# Side-chain edits at a nanobody interface with an HPt domain

A protein surface that mixes carboxylates with nonpolar side chains poses a chemical problem: covering the nonpolar groups is favorable, but it also strips water from the charges beside them. The largely helical site examined here, on an HPt domain-containing protein from Prolixibacteraceae, was such a surface.

Target sequence: MDNTFQHIDPSQIETLAGGDKEFIKEMAEIFLEQIEEFVTNMGSFLQEKNWEKLAREAHTAKSSAMTFGMDDTGNLLKKIQLECEANNLDDVPGMVEDAISQLQAASPEVQELL

Starting nanobody (VHH) sequence: QLQLVESGGGLVQAGGSLRLSCTASGFVIGMGWFRQGPGKEREFVASITRSGVRTYYADSVKGRFTISRDNAKNTLYLQMNSLKSEDTAVYYCAALVDLSNFPSLPDGVADYWGKGTRVTVSS

This is the structural model for those sequences.
């Protein structure tokens, strides 16, 4: 089950769970709902040019993505946060589109943890 | 910025009941209640995960308080029965949004706090 993952690495949450499969399922359910919120909110904040809220959302999304072992996605979200805070906005739209795509691509794999 | 707005506090006689509510302005993973009595440190009261499967209670309130949530309304409730003078405190709503902190409310870790609602239990 875990050998086929392209986007996530559940080893960190498996260690935290210590064999508690219901804990893993609960975290996966939460992350699936968060992905929908992250995608919606980052898209909206980008369109509104609300860089402060976009940075804050990217920060939260980074923490969740890294909890599921999505280190490359987490680094991209960190860069979005930092570029918004520094007002270096030229690449932000493309980075947000990439982050959204990566989060959405992870959803089927997170569902396998249910 | 996530907002947490508490309500339902007031003055009640010992043995009475109150119901506290807290509404969150955005997506939250877990929600809970803490309280701070006169001259005391803030202490954990109760928490509930987003699914409702896991609930946690401080020993001092078990059997008297019931935590619940309504995700459609993004609202947390605390039903407080058999109130004692020791329950007098400002009650704070707390929320987790960061999955890396799940389910750490019983350990006193929260990402956001409300402004609090006062509960006074008279003899």
């Amino acid at each position: 089950m875990d050998n086929t993952f392209q986007h996530i690495d559940p080893s960190q949450i498996e260690t935290l769970a210590g064999g508690d499969k219901e804990f893993i399922k609960e975290m996966a359910e939460i992350f699936l709902e968060q992905i929908e919120e992250f995608v919606t909110n980052m898209g909206s904040f980008l369109q509104e040019k609300n860089w402060e809220k976009l940075a804050r959302e990217a920060h939260t999304a980074k923490s969740s993505a890294m909890t599921f072992g999505m280190d490359d996605t987490g680094n991209l979200l960190k860069k979005i946060q930092l570029e918004c805070e520094a007002n270096n906005l030229d690449d932000v739209p493309g980075m947000v589109e990439d982050a959204i795509s990566q989060l959405q691509a992870a959803s089927p794999e997170v569902q396998e943890l249910l | 910025q996530l907002q947490l707005v508490e309500s339902g506090g007031g003055l009640v006689q010992a043995g009475g009941s109150l119901r506290l509510s807290c509404t969150a302005s955005g997506f939250v993973i877990g929600m809970g209640w803490f309280r701070q009595g006169p001259g005391k440190e803030r202490e954990f009261v109760a928490s509930i995960t987003r699914s409702g499967v896991r609930t946690y209670y401080a020993d001092s309130v078990k059997g008297r308080f019931t935590i619940s949530r309504d995700n459609a309304k993004n609202t947390l409730y605390l039903q407080m029965n058999s109130l004692k003078s020791e329950d007098t405190a400002v009650y704070y709503c707390a929320a987790l949004v960061d999955l890396s902190n799940f389910p750490s409310l019983p350990d006193g870790v929260a990402d956001y706090w409300g402004k609090g609602t006062r509960v006074t239990v008279s003899s």

All structures and changes in binding were computational predictions, and none was measured experimentally. A script chose the edits, and each variant was made from and compared with the current lead, initially the starting design. Residues were numbered sequentially along each chain, without an antibody numbering scheme. Edited residues always belonged to the binder.

## The helix face around target Q34

The first variant, I29W, replaced an isoleucine that lay against target I30 and Q34. Predicted binding was much weaker. No reliable pose emerged, so new contacts could not be assigned, although the indole may have been too bulky for the space.

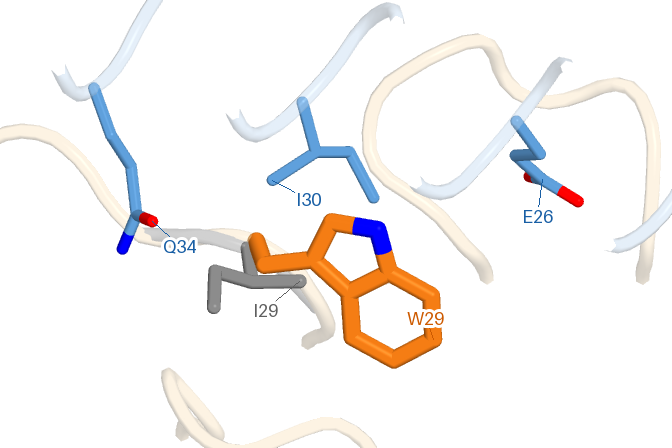
I29W is shown laid onto the earlier design's pose, with the old side chain in gray, the new one in orange and target E26, I30 and Q34 in blue. Throughout, dashed lines are the polar contacts of just the one model drawn; the discussion ignores those that don't recur across predictions.

F27L exchanged an aromatic ring resting on target E33, Q34 and E37 for a branched aliphatic group. Predicted affinity fell. The leucine still reached Q34 and E37 but not E33, a small difference that did not clearly explain the result.

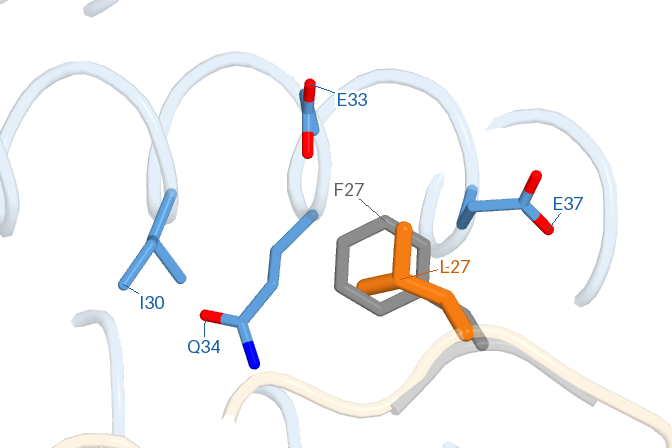
F27L is shown with target I30, E33, Q34 and E37.

F27P replaced the same ring with proline. This variant came out far behind in the prediction and could not be placed on the target with confidence. Proline restricts the backbone and lacks an amide hydrogen, so it may have distorted the loop.

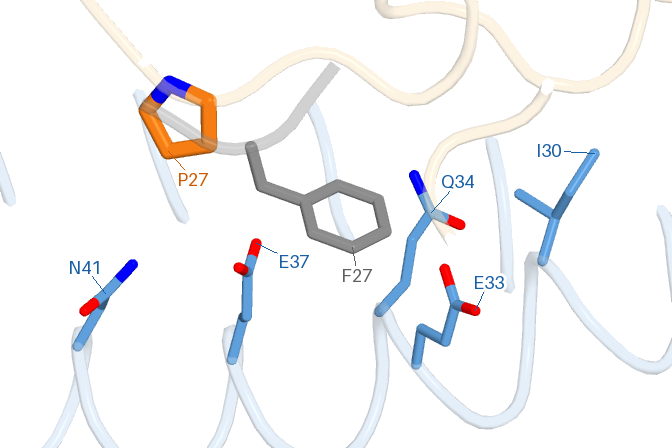
F27P appears beside target I30, E33, Q34, E37 and N41.

## The pocket around target M27 and F68

F27W enlarged that ring, while the accompanying L99T altered a leucine seated among target M27, I30, F31, S64 and F68. Predicted binding was greatly reduced, and the pose was again uncertain. A short polar threonine might have suited this mostly nonpolar pocket poorly, but the tryptophan could also have been responsible.

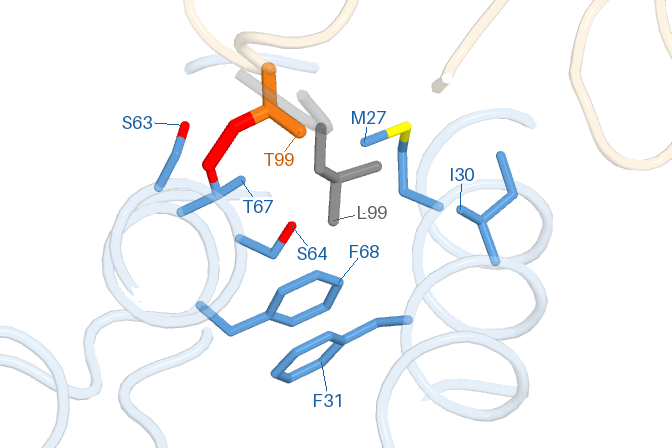
L99T is shown among target M27, I30, F31, S64 and F68.

The next variant paired L99Y, in the same pocket, with T49K, at a threonine hydrogen-bonded to target E26. Predicted binding was essentially unchanged, and the starting design remained the current lead. The tyrosine kept the pocket contacts, reached target T67 and formed hydrogen bonds to Q34 and the F31 backbone. The lysine merely lay against E26, and binder V97 and D98 lost their hydrogen bonds to target Q34 and S63. Gains and losses may have cancelled.

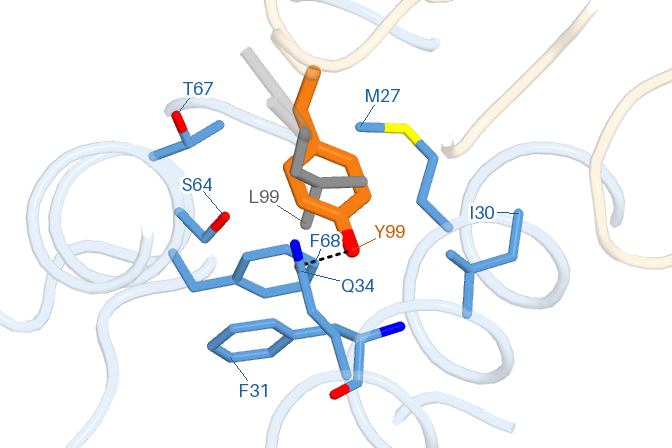
L99Y is drawn with target M27, F31, Q34, T67 and F68.

## The acidic stretch from target D20 to E37

S51H replaced a serine hydrogen-bonded to target E26, and S104A replaced one with no persistent target contact. Predicted affinity rose, and both edits entered the current lead. The histidine lay across target E29 and I30 and hydrogen-bonded to E33, while binder R50 and V53 gained contact with I30 and E26, respectively. The alanine still made no lasting contact, so histidine was the likelier contributor, although the edits were not tested separately.

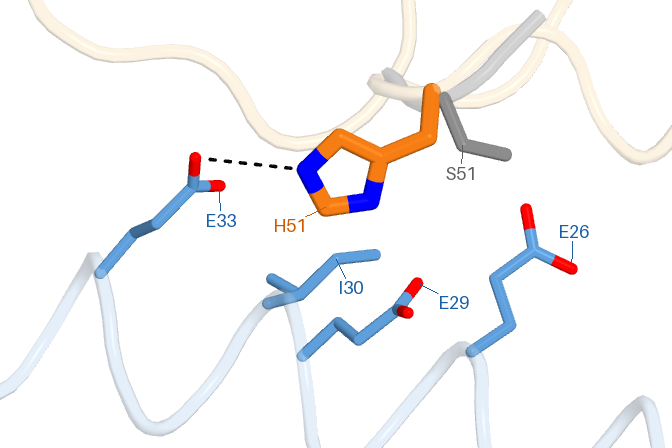
S51H is shown facing target E26, E29, I30 and E33.

H51S removed that histidine and was combined with R54K, at an arginine that formed salt bridges with target D20 and E26 and leaned on F23. Predicted affinity fell steeply. The serine held no stable contact, and the lysine only grazed target E22 and E26. Losing both attachments at once probably loosened this loop's hold.

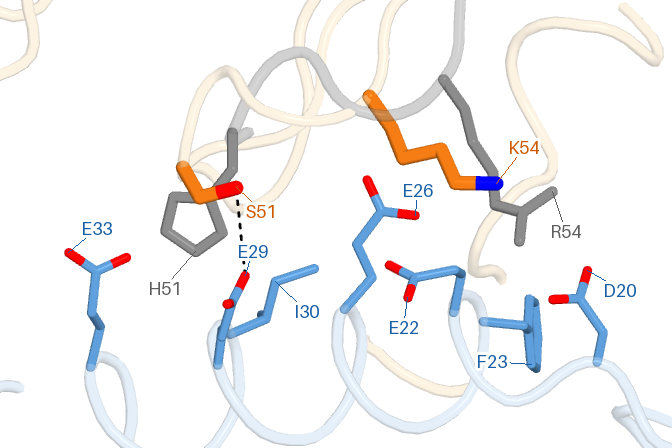
R54K and H51S appear with target D20, E22, F23, E26 and E33.

H51R alone put a longer, positively charged side chain where histidine had met target E29, I30 and E33. Predicted binding was weaker. The arginine formed salt bridges with E29 and E33, but binder R50 lost contact with target I30. The added ion pairs apparently did not make up for the fit of the compact ring.

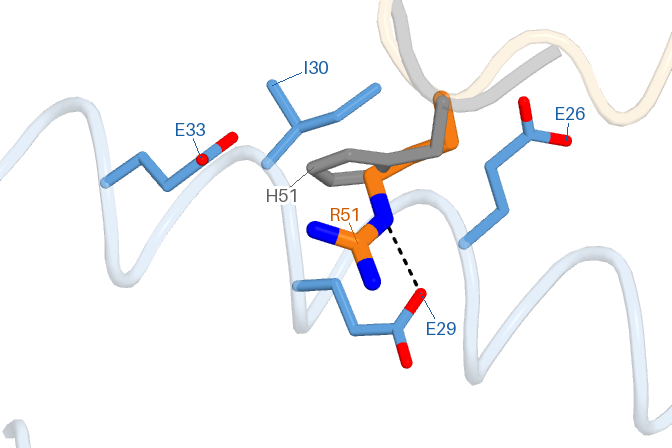
H51R is shown near target E26, E29, I30 and E33.

F27A removed the ring that covered target E33, Q34 and E37. The variant came out about level in the prediction and was not carried forward. The alanine only brushed E37, while binder R50 gained a salt bridge to that glutamate, possibly in compensation. The ring was thus dispensable here, even though leucine had been a poor substitute.

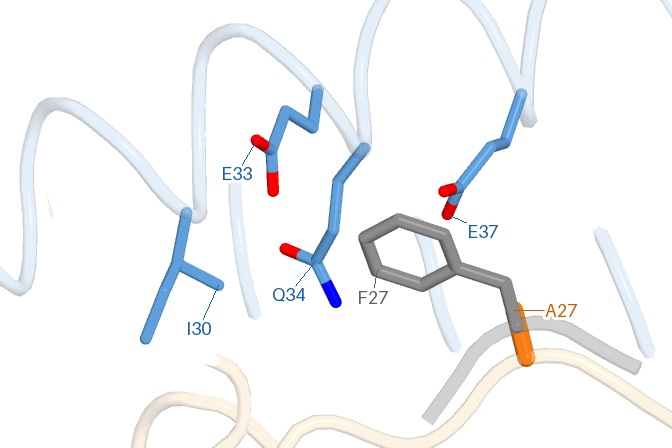
F27A is drawn beside target I30, E33, Q34 and E37.

## Target I30 and its flanking carboxylates

I29V shortened a side chain touching target I30 and Q34, and F102I replaced a ring spanning target F23, E26, M27 and I30. Predicted binding was improved, and this variant became the current lead. The valine kept both contacts, whereas the isoleucine touched only F23. Binder F27 now reached target I30, and binder H51 gained packing and a backbone hydrogen bond with E26, which lost its salt bridge to binder R54. Smaller side chains may have let neighboring loops settle closer, but neither edit could be credited alone.

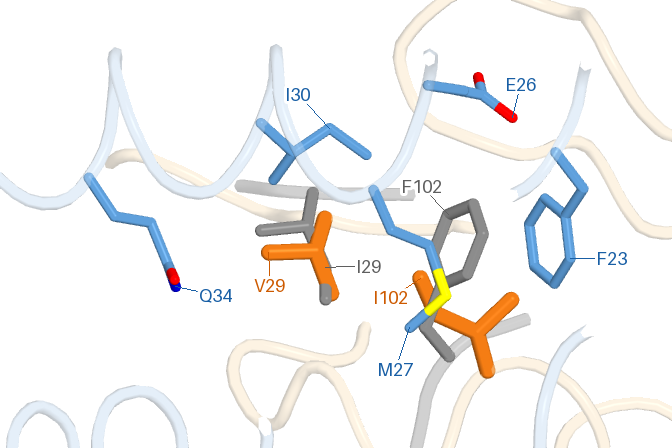
F102I and I29V are shown with target F23, E26, M27, I30 and Q34.

H51K and R54K were then made together. The histidine had engaged target E26, E29 and E33, and the arginine target D20, F23 and the A17 backbone. The pair came out behind in the prediction. Binder K51 kept the E26 contacts and paired with E33 but left E29, while binder K54 kept D20 and F23 but lost A17. Lysine seemed to supply charge without fully replacing the flat, hydrogen-bonding groups.

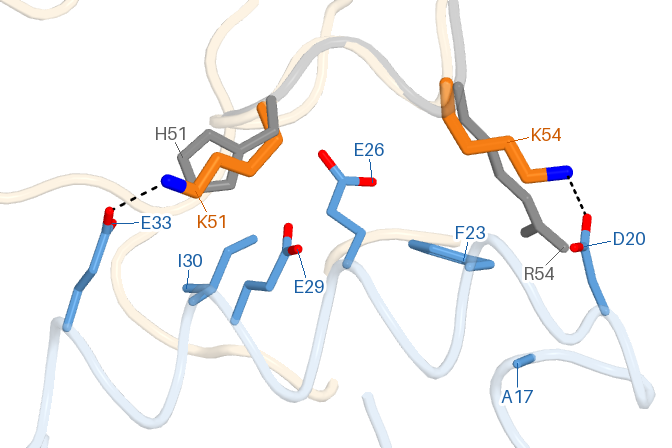
H51K and R54K appear with target A17, D20, F23, E26, E29 and E33.

H51R replaced the same histidine, this time alongside D98V, at an aspartate in marginal contact with target S63. Predicted binding was far weaker. The valine rested on S63 and the arginine paired with target E29, but the hydrogen bond to E33 disappeared, as did the backbone hydrogen bonds from binder positions 51 and 52 to E26. Displacement of that loop was a plausible cause, though removing the aspartate may also have mattered.

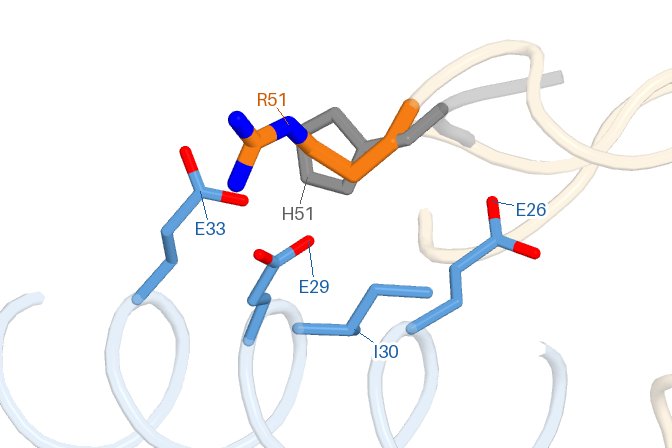
H51R is drawn against target E26, E29, I30 and E33.

R50M substituted a neutral chain for an arginine that lay on target I30 and formed a salt bridge with E33. Predicted affinity dropped sharply. Methionine preserved the I30 contact but could not form the ion pair, which suggested that the charged group was the important part.

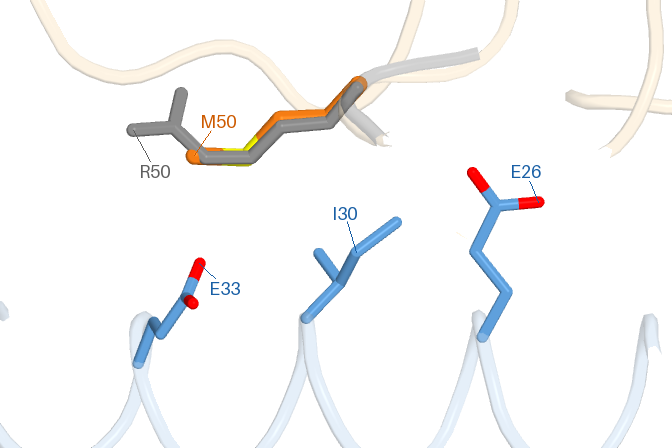
R50M is shown with target E26, I30 and E33.

R50Y replaced that arginine with an aromatic residue, while L99I moved the branch point of the leucine contacting target M27, I30, F31, Q34, S64 and F68. This combination fell far behind in the prediction. The tyrosine touched only I30, and binder H51 lost its hydrogen bond to E33. The isoleucine reached target T67 but gave up F31, Q34, S64 and F68. Both the missing charge and poorer pocket filling could have contributed.

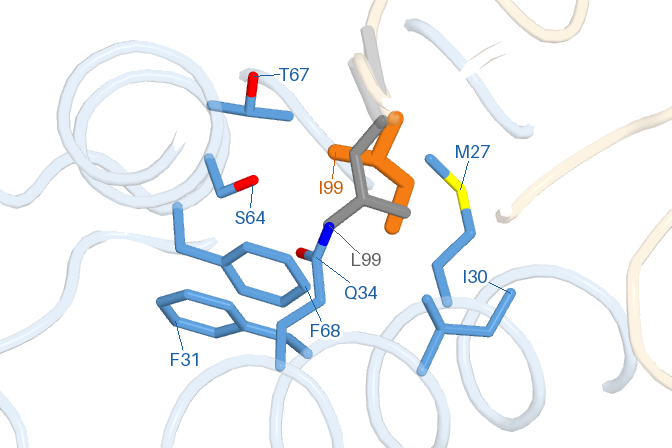
L99I appears among target M27, I30, F31, Q34, S64, T67 and F68.

## The flank toward target T60

F27T replaced the ring lying along target I30, E33, Q34 and E37. It came with V97H, at a valine that touched target T60 and made a backbone hydrogen bond to Q34. A large reduction in predicted binding followed. The threonine engaged only E37, with a hydrogen bond, and the histidine retained only T60. Binder L99 also lost Q34, so the cost may have reflected a general retreat from that glutamine.

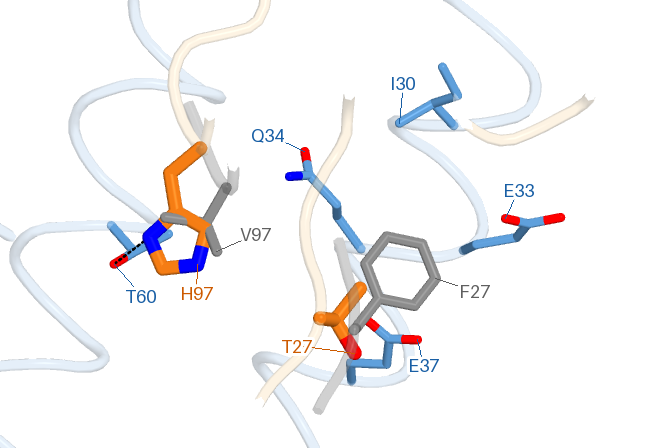
F27T and V97H are shown with target I30, E33, Q34, E37 and T60.

## The region around target F23 and E26

R50L and R54E replaced the arginines paired with target E33 and D20, respectively. Predicted binding was much weaker. The nanobody adopted a different pose, with the leucine on target F23 and the glutamate lacking any lasting contact. Removing positive charges and adding a negative one probably made the loop a poor match for this acidic surface.

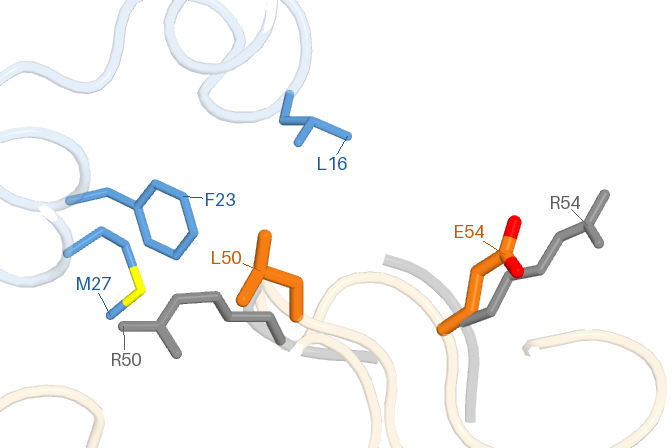
R50L and R54E are shown near target L16, F23 and M27, with the old binder laid onto the new pose.

V28T changed a valine with no regular target contact, and H51G removed the ring adjoining target E26, E29 and E33. Predicted affinity fell. The threonine likewise made no stable contact, the glycine only skimmed E26 and I30, and binder G52 lost its backbone hydrogen bond to E26. Lost packing and greater loop flexibility were plausible reasons, although the edits were not separated.

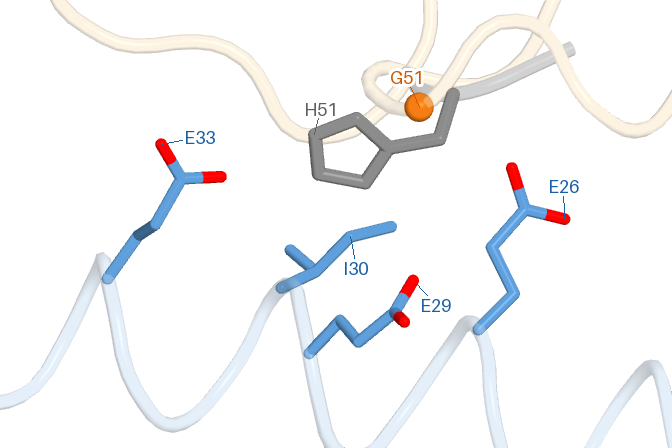
H51G is drawn with target E26, E29, I30 and E33.

T49R put a long cationic side chain in place of the threonine hydrogen-bonded to target E26. Predicted binding was greatly reduced. The arginine touched target F23 and formed a salt bridge with E26, but binder H51 and G52 lost their backbone hydrogen bonds to that glutamate. It may have competed with its own loop for the carboxylate.

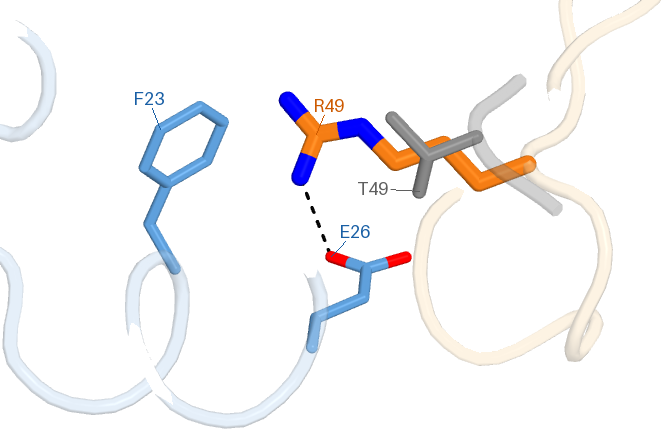
T49R appears beside target F23 and E26.

P103L replaced a proline that scarcely reached target L16. Predicted binding was stronger, and the edit was kept. The leucine rested against both L16 and F23 of the target. This added nonpolar burial apparently outweighed the loss of contacts from binder R54 to the A17 backbone and from binder V97 to Q34 and T60.

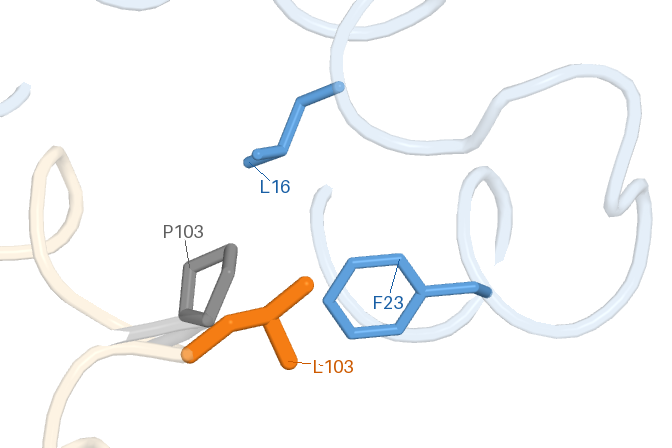
P103L is shown with target L16 and F23.

## The interface as a whole

The best design overall carried I29V, S51H, F102I, P103L and S104A. Its predicted binding was far stronger than that of the starting design, and its interface was modelled with confidence.

Final sequence: QLQLVESGGGLVQAGGSLRLSCTASGFVVGMGWFRQGPGKEREFVASITRHGVRTYYADSVKGRFTISRDNAKNTLYLQMNSLKSEDTAVYYCAALVDLSNILALPDGVADYWGKGTRVTVSS

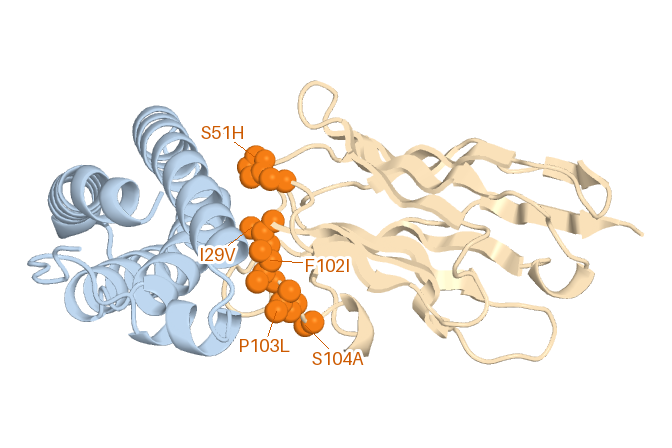
The final complex is shown with the target in pale blue, the binder in pale orange and the side chains that differ from the start as orange spheres.

The predictions favored a binder that covered the nonpolar patch and gave the surrounding carboxylates well-placed partners. On the polar side, this meant binder R50 paired with target E33, binder R54 with target D20, and histidine at position 51 spanning target E26, E29 and E33. Target E26 was also held by the small binder T49 and by backbone hydrogen bonds from positions 51 to 53.

On the nonpolar side, they favored leucine at binder position 103, against target L16 and F23, and a pocket-filling residue at 99, where leucine served and tyrosine was tolerated in a paired edit. The modest aliphatic side chains of binder V29 and I102 were favored as a pair. Position 27 accepted phenylalanine or alanine and followed no simple size rule.

The predictions disfavored tryptophan at binder position 29, proline or leucine at 27, and loss of the charge at 50. They also disfavored arginine at 49 or 51: even on this acidic target, a new salt bridge did not improve predicted binding when it came at the expense of existing hydrogen bonds or packing.